# Shaping a minibinder against sporulation protein YqfC

The starting design is a 66-residue minibinder that lies strand to strand with its target, the sporulation protein YqfC from Thermoanaerobacteraceae.

Target sequence: MKQSLKDELINAIDFPKDALLNLPKITLIGKNHLTVENHRGIVEYLPERVRINSTVGIIRVIGENMVINSIMTEVITITGEIKSVEIVV

Starting design: MEKEDDNTITIRLDDDRKVTLPVNDDSVIQLFIQRSGNRITIGAAYAGDADVSEDEIRRRFREALQ

Modelled complex:
Amino acid sequence: MKQSLKDELINAIDFPKDALLNLPKITLIGKNHLTVENHRGIVEYLPERVRINSTVGIIRVIGENMVINSIMTEVITITGEIKSVEIVV
Amino acid sequence: MEKEDDNTITIRLDDDRKVTLPVNDDSVIQLFIQRSGNRITIGAAYAGDADVSEDEIRRRFREALQ
């Protein structure tokens, strides 16, 4: 018996269409502009740490001088110096 | 004690698994993340003038996910 903890990497274009409507999509442009689509709200907002709720857990963004530039129903935009992104399940 | 390399970004999947990727002003990284029980499925796309090929980036993600 194998209890697979092995995660899977697939091409983004091959992601199931139905899943995309509810899954967070994270786009990082350079090191200073990050968007999270299909978010479920902001949990924590500090210049060095932003935590965003989602259907897959908390998305934790670590950086410096970060600002949330916009909050829309489905999209959050963060600018600043982004160092890491963590998926906390 | 080397200075911190500010041309990289770290994607942490959990406490033990991470991926470090090169970034520049033109790079774009997209992640789609799904979790189902004990399984995490990641769709990743990368574009830009990074020093690292797309095959190497996918290898780093694959290695971290094992």
């Amino acid at each position: 018996m194998k209890q697979s903890l092995k995660d899977e990497l697939i091409n983004a274009i091959d992601f199931p269409k139905d899943a995309l409507l509810n899954l967070p999509k994270i786009t990082l442009i350079g090191k200073n502009h990050l968007t999270v689509e299909n978010h479920r709200g902001i949990v924590e907002y500090l210049p060095e740490r932003v935590r965003i709720n989602s259907t897959v857990g908390i998305i934790r963004v670590i950086g410096e001088n970060m600002v949330i530039n916009s909050i829309m129903t489905e999209v959050i935009t963060i600018t600043g110096e982004i160092k890491s992104v963590e998926i906390v399940v | 004690m080397e200075k911190e390399d500010d041309n990289t970004i770290t994607i942490r999947l959990d406490d033990d698994r991470k991926v470090t990727l090169p970034v520049n002003d033109d790079s774009v990284i997209q992640l789609f993340i799904q979790r189902s029980g004990n399984r995490i499925t990641i769709g990743a796309a990368y574009a830009g003038d990074a020093d690292v090929s797309e095959d190497e980036i996918r290898r780093r993600f694959r290695e971290a996910l094992q």

The binder's first strand makes backbone hydrogen bonds with target Lys83, Val85 and Ile87. Its third strand pairs with target Ile26 and Leu28, while its side chains reach hydrophobic target residues such as Leu20 and Val56. All structures and outcomes here come from computation, and none has been measured at the bench.

## The first strand and surrounding loops

Do Val23Glu and Phe61Leu together impair binding? Yes, predicted binding falls sharply. Binder Val23 rests against target Lys31, while Phe61 has no stable contact. A glutamate beside a lysine sounds attractive, but the variant cannot be placed reliably on the target, so its contacts offer no explanation.

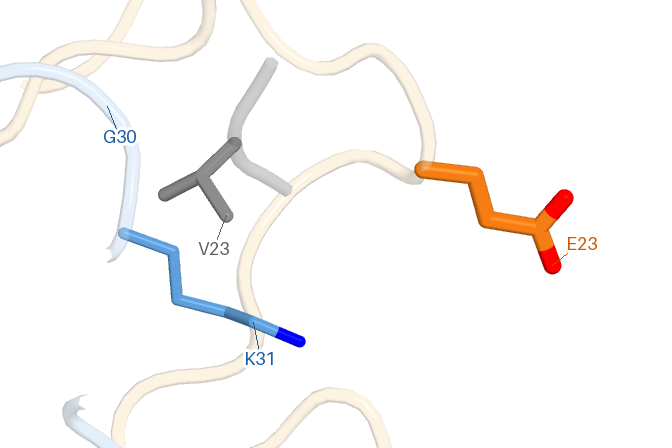
Val23Glu overlaid on the earlier pose near target Gly30 and Lys31, with the old side chain gray, the new one orange and target residues blue. Here and below, any dashes link polar atoms that lie close in one sampled model; the text counts only contacts that most of the models share.

Is Glu4Gln with Arg12Glu a gain or a loss? Seemingly neither: the prediction is a wash. Binder position 4 loses a faint touch on target Lys83. Glu12 keeps arginine's backbone bonds to target Val85 and Ile87, although it now puts a negative charge beside target Glu86. The backbone may matter more here than the side chain.

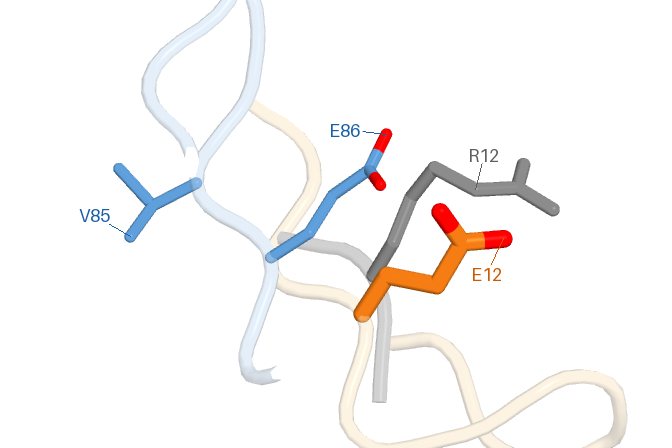
Arg12Glu beside target Val85 and Glu86.

Do Thr10Tyr and Asn24Met affect binding? They seem to: modelled binding weakens greatly. Binder Tyr10 retains the backbone bonds to target Lys83 and Val85, and position 24 still grazes target Gly30. The binder shifts, however, and even a new salt bridge from its Arg17 to target Glu8 does not compensate. The local contacts leave the loss unexplained.

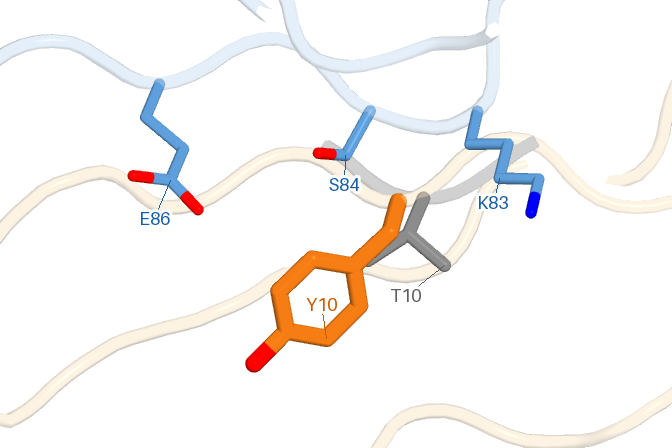
Thr10Tyr with target Lys83, Ser84 and Glu86.

## The rim of the interface

Does Asn38Trp with Leu65Arg hurt binding? Yes, it is predicted to weaken. Binder position 38 has no lasting contact in either form, and Arg65 loses leucine's light touch on target Glu8 despite their opposite charges. The pose moves and binder Arg35 leaves target Val89, which may contribute.

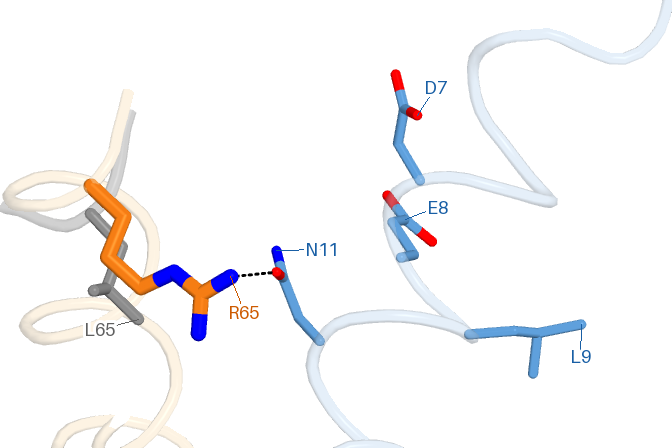
Leu65Arg near target Asp7, Glu8, Leu9 and Asn11.

Would you call Arg17Lys with Ala45Trp a gain or a loss? The computed result is about even. Binder position 17 stays disengaged, and the much larger Trp45 only brushes target Ala12 and Ile13. Elsewhere, binder Ile33 gains a backbone bond to target Pro24 while Arg35 loses target Val89, changes that may offset each other.

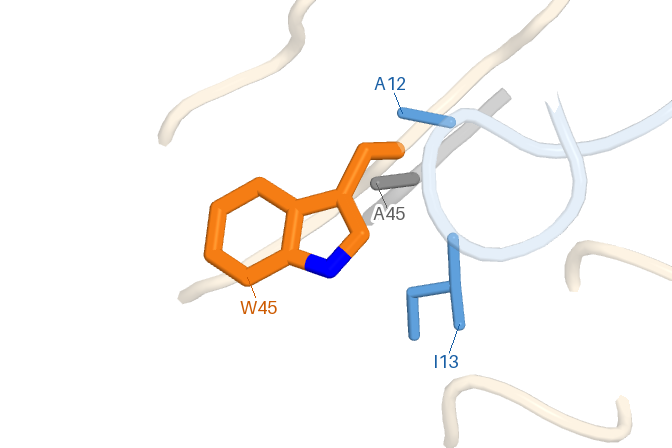
Ala45Trp beside target Ala12 and Ile13.

Do Asn24Ser, Tyr46Arg and Asp51Pro change how the binder binds? Apparently so: predicted binding is much weaker. Binder Ser24 skims target Gly30 as asparagine does, and the other two positions have no regular target partner before or after. The pose shifts, so an indirect effect on the binder's shape is possible.

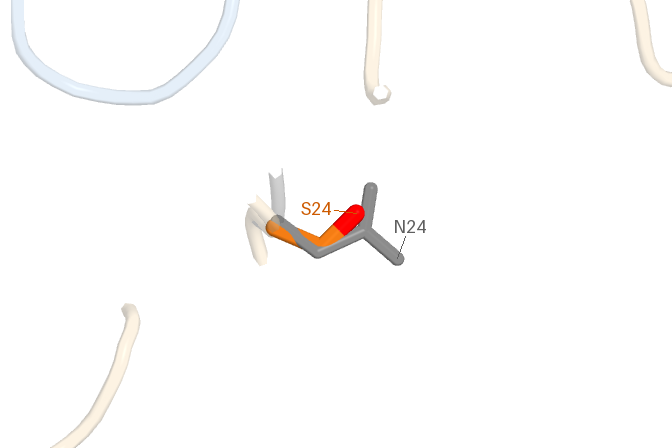
Close-up of Asn24Ser on the binder.

## Along the paired strands

Do Gln34Arg and Ile40Leu impair binding? No, modelled binding is left about intact. Binder Gln34 lies against target Phe15 and Leu23, whereas Arg34 keeps only Leu23, suggesting that this Phe15 contact is dispensable. Neither isoleucine nor leucine at binder position 40 consistently reaches the target in this round.

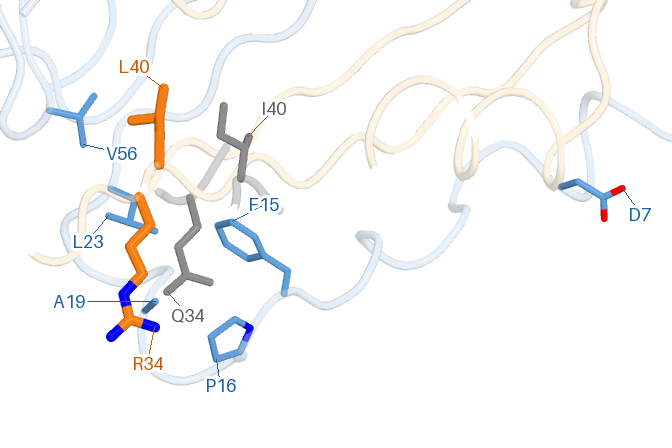
Gln34Arg and Ile40Leu with target residues including Phe15, Leu23 and Val56.

Is the combination of Ser27Trp, Phe32Gln and Ile33Trp a gain or a loss? It is a large predicted loss, with no dependable pose. In the running best, Ser27 bonds to the backbone of target Gly30, Phe32 meets target Phe15, Leu20 and Lys25, and Ile33 meets target Val56 and Ile87. Polar glutamine may suit that greasy surface poorly, and tryptophan may overfill position 33, but the effects cannot be separated.

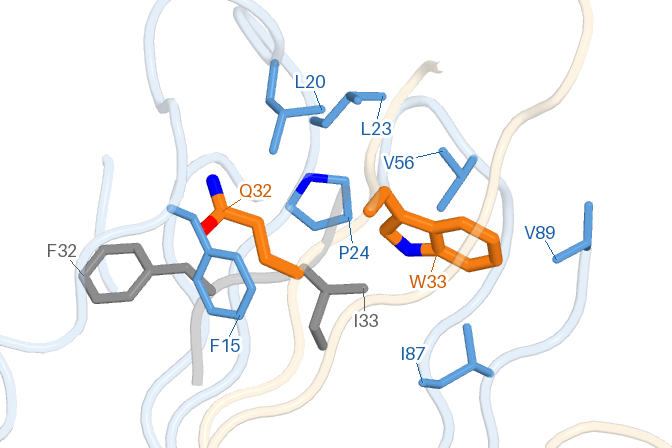
Ile33Trp and Phe32Gln with target residues including Phe15, Leu20, Val56 and Ile87.

Does Ile9Tyr with Arg35Ala make a difference? It seems to: computed binding drops steeply. Binder Ile9 nestles among target Leu28, Ile82, Lys83 and Ser84, and Arg35 stretches across target Val56 and Val89. The variant has no trustworthy placement, perhaps because tyrosine crowds the first site or alanine leaves the second uncovered.

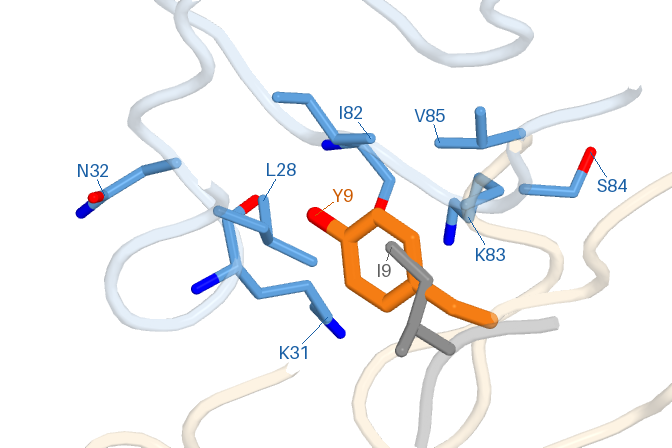
Ile9Tyr overlaid on the earlier pose, with target residues including Leu28, Ile82, Lys83 and Ser84.

Do Thr10Leu, Arg12Leu and Ser27Leu weaken binding? Yes, the prediction is worse. All three leucines preserve their backbone bonds to the target, and binder Asp14 adds one to target Ile87. Binder Ile9, however, loses target Lys83 and Ser84. Extra strand pairing may not make up for poorer side-chain seating.

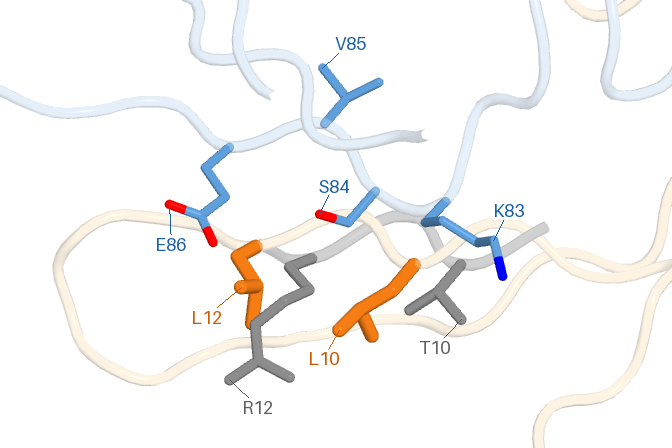
Thr10Leu and Arg12Leu along target Lys83, Ser84, Val85 and Glu86.

Do Asp6Ile, Arg17Gly and Arg39Glu add up to a gain or a loss? Seemingly a heavy loss in predicted binding. Binder Asp6 makes a backbone hydrogen bond to target Lys31, while neither arginine holds the target steadily. The new pose is uncertain. Glycine often destabilizes strands and the binder's charge pattern changes, so its own fold could be suffering.

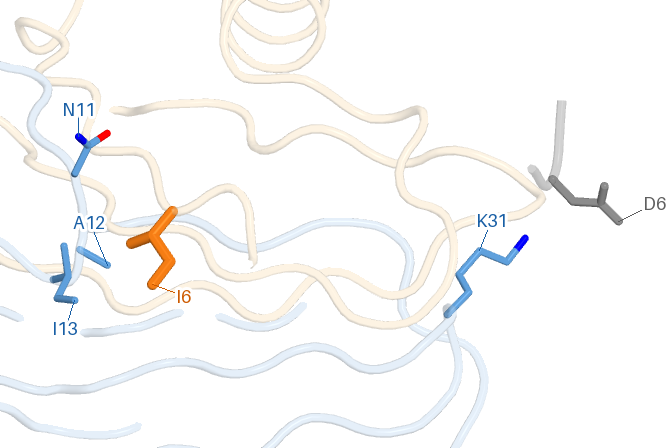
Asp6Ile overlaid on the earlier pose with target Asn11, Ala12, Ile13 and Lys31.

Is binding affected by Glu4Lys, Gln30Leu and Ile33Leu? It appears so: modelled binding weakens. Binder position 4 no longer grazes target Lys83, and Leu30 touches target Lys25 as well as Thr27. Leu33 keeps target Val56 and Ile87 and adds a backbone bond to Pro24. Binder Ile9 again loses target Ser84, though these mixed changes identify no single cause.

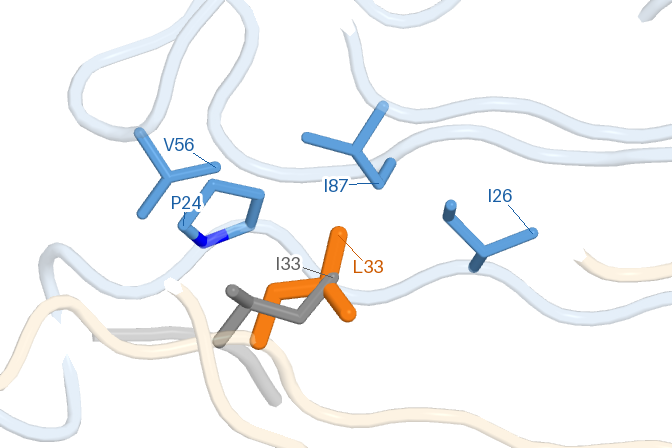
Ile33Leu among target Pro24, Ile26, Val56 and Ile87.

Do Asp25Tyr, Ser27Met and Ile29Ser impair binding? Yes, severely in the prediction, which settles on no clear pose. Binder Asp25 and Ser27 sit by target Gly30, and binder Ile29 both pairs with and leans on target Leu28. Serine is smaller and favors strands less than isoleucine, so it may loosen this pairing.

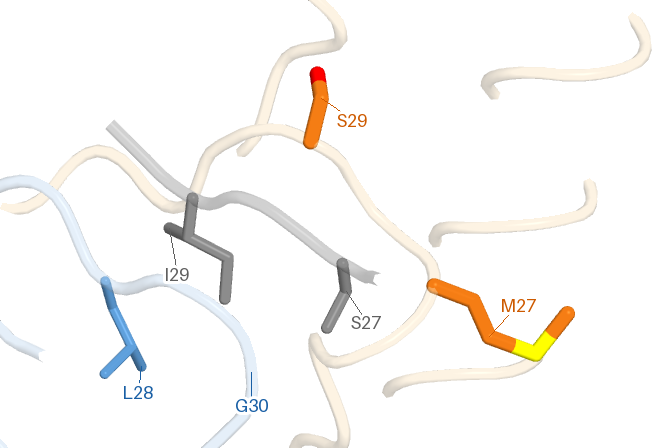
Ile29Ser and Ser27Met overlaid on the earlier pose beside target Leu28 and Gly30.

Is the variant with Leu31Lys, Arg35Val and Leu65Met a gain or a loss? It is a major computed loss, and its position on the target is unresolved. Binder Leu31 pairs with target Ile26, Arg35 covers target Val56 and Val89, and Leu65 just reaches target Glu8. A charge in the middle of the paired strand could be costly, as could a shorter side chain at 35.

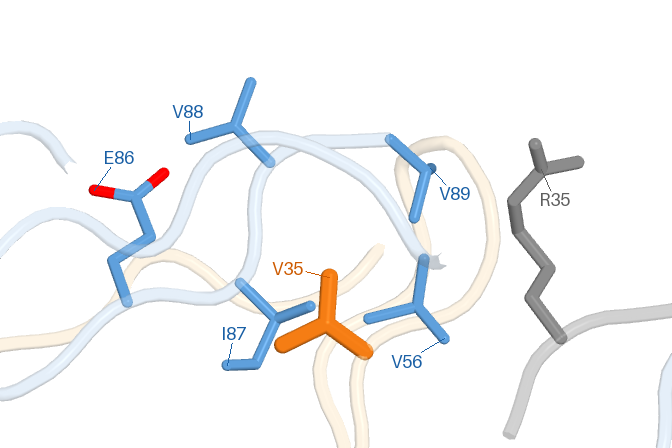
Arg35Val overlaid on the earlier pose, with target residues including Val56, Ile87 and Val89.

Do Arg12Trp, Val23Met and Ile33Leu alter binding? They don't appear to in the prediction. Binder Trp12 keeps arginine's contacts, and Met23 extends beyond target Lys31 to Leu28 and Gly30. Leu33 again bonds to target Pro24 and adds Ile26 and Ile59. But the pose shifts and binder Thr10 loses target Lys83 and Ser84, possibly cancelling those gains.

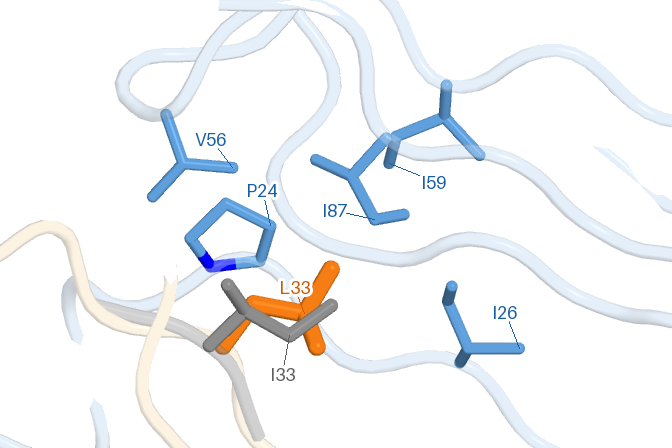
Ile33Leu with target Pro24, Ile26, Val56, Ile59 and Ile87.

Do Glu4Gln, Ile9Ala and Gln30Arg harm binding? Yes, predicted binding is far weaker, and no convincing pose emerges. Glu4Gln is tolerated in an earlier round, which points toward the other substitutions. Alanine probably cannot fill binder Ile9's place against target Leu28 and Ile82, while Arg30 brings charge and length to the contact with target Thr27.

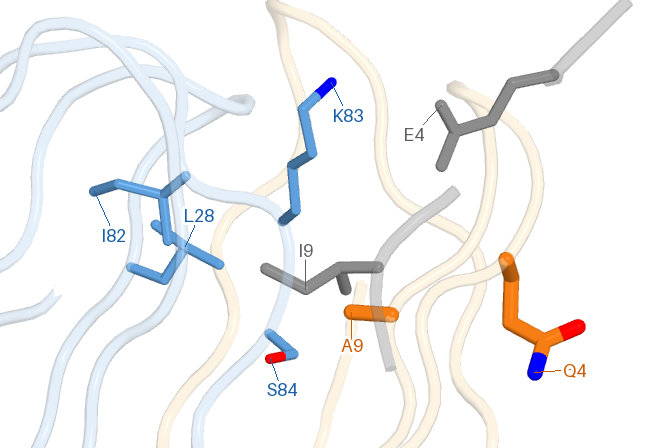
Ile9Ala and Glu4Gln with target Leu28, Ile82, Lys83 and Ser84.

## The surface around target Leu20, Val56 and Ile87

Would Phe32Trp, Ile33Leu and Gly43Pro be a gain or a loss? Seemingly a large gain in predicted binding, and this variant replaces the starting design as the running best. Binder Trp32 keeps target Leu20 and Lys25 while trading Phe15 for Leu23. Pro43 settles against target Phe15, which glycine only brushes. Leu33 bonds to the backbone of target Pro24 and contacts Ile26 and Val56, giving up Ile87, which binder Ile40 reaches in the shifted pose.

Ile33Leu also appears in a weaker variant and an unchanged one, so it does not guarantee improvement. The broader ring at 32 or the stiffer loop at 43 may help it fit, but the credit belongs to the set.

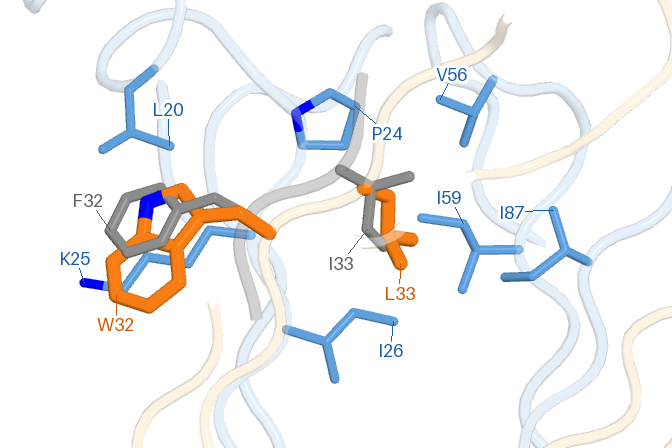
Ile33Leu and Phe32Trp with target residues including Leu20, Pro24, Lys25, Ile26 and Val56.

Does adding Ile40Leu and Arg58Leu to that running best impair binding? No, predicted binding improves, and both substitutions are kept. Binder Leu40 meets target Val56 and Ile87 just as isoleucine does, and position 58 has no persistent contact either way. Binder Leu33, however, gains packing against target Pro24, Ile59 and Ile87.

Leucine's different branching may let this hydrophobic cluster close more snugly. That would fit the earlier neutral round with Ile40Leu, where position 40 is not engaged, although an indirect contribution from Arg58Leu remains possible.

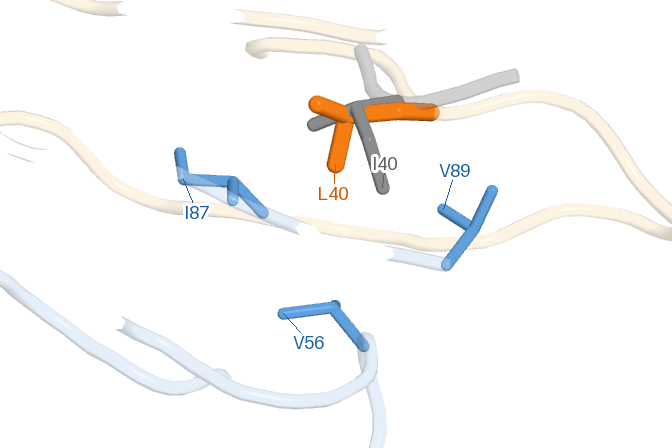
Ile40Leu beside target Val56, Ile87 and Val89.

## The whole interface

The best design overall carries Phe32Trp, Ile33Leu, Ile40Leu, Gly43Pro and Arg58Leu. It is predicted to bind far better than the start, with a confidently modelled interface.

Final design: MEKEDDNTITIRLDDDRKVTLPVNDDSVIQLWLQRSGNRLTIPAAYAGDADVSEDEILRRFREALQ

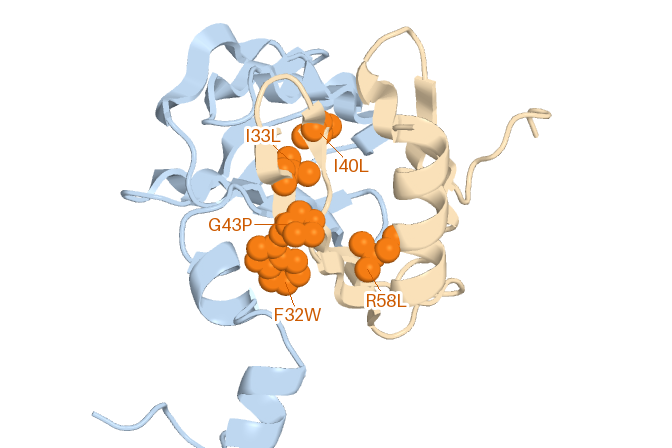
The final complex, with the target pale blue, the binder pale orange and side chains that differ from the start as orange spheres.

The predictions favor a binder that pairs backbones along two stretches of YqfC. Binder positions 10 and 12 bond to target Val85 and Ile87, while positions 27, 29, 31 and 33 bond to target Gly30, Leu28, Ile26 and Pro24 respectively. Position 12 accepts side chains as different as glutamate and tryptophan.

On that frame, they favor well-fitted hydrophobic side chains: binder Ile9 against target Leu28 and Ile82, leucines at 33 and 40 around target Val56 and Ile87, and Trp32 and Pro43, which both end up against target Leu20. They also support keeping binder Ile29 and Leu31, along with Gln30 and Arg35, which in the final model hydrogen bond to target Thr27 and the backbone of Thr55 respectively.

Because substitutions come in groups, the warnings are tentative. The predictions disfavor variants that resize binder Ile9, shorten Arg35, or put polar or charged residues at 29, 31 or 32. Added bulk at the rim brings no predicted benefit, and even positions away from the target deserve care, since they may hold the paired strands in place.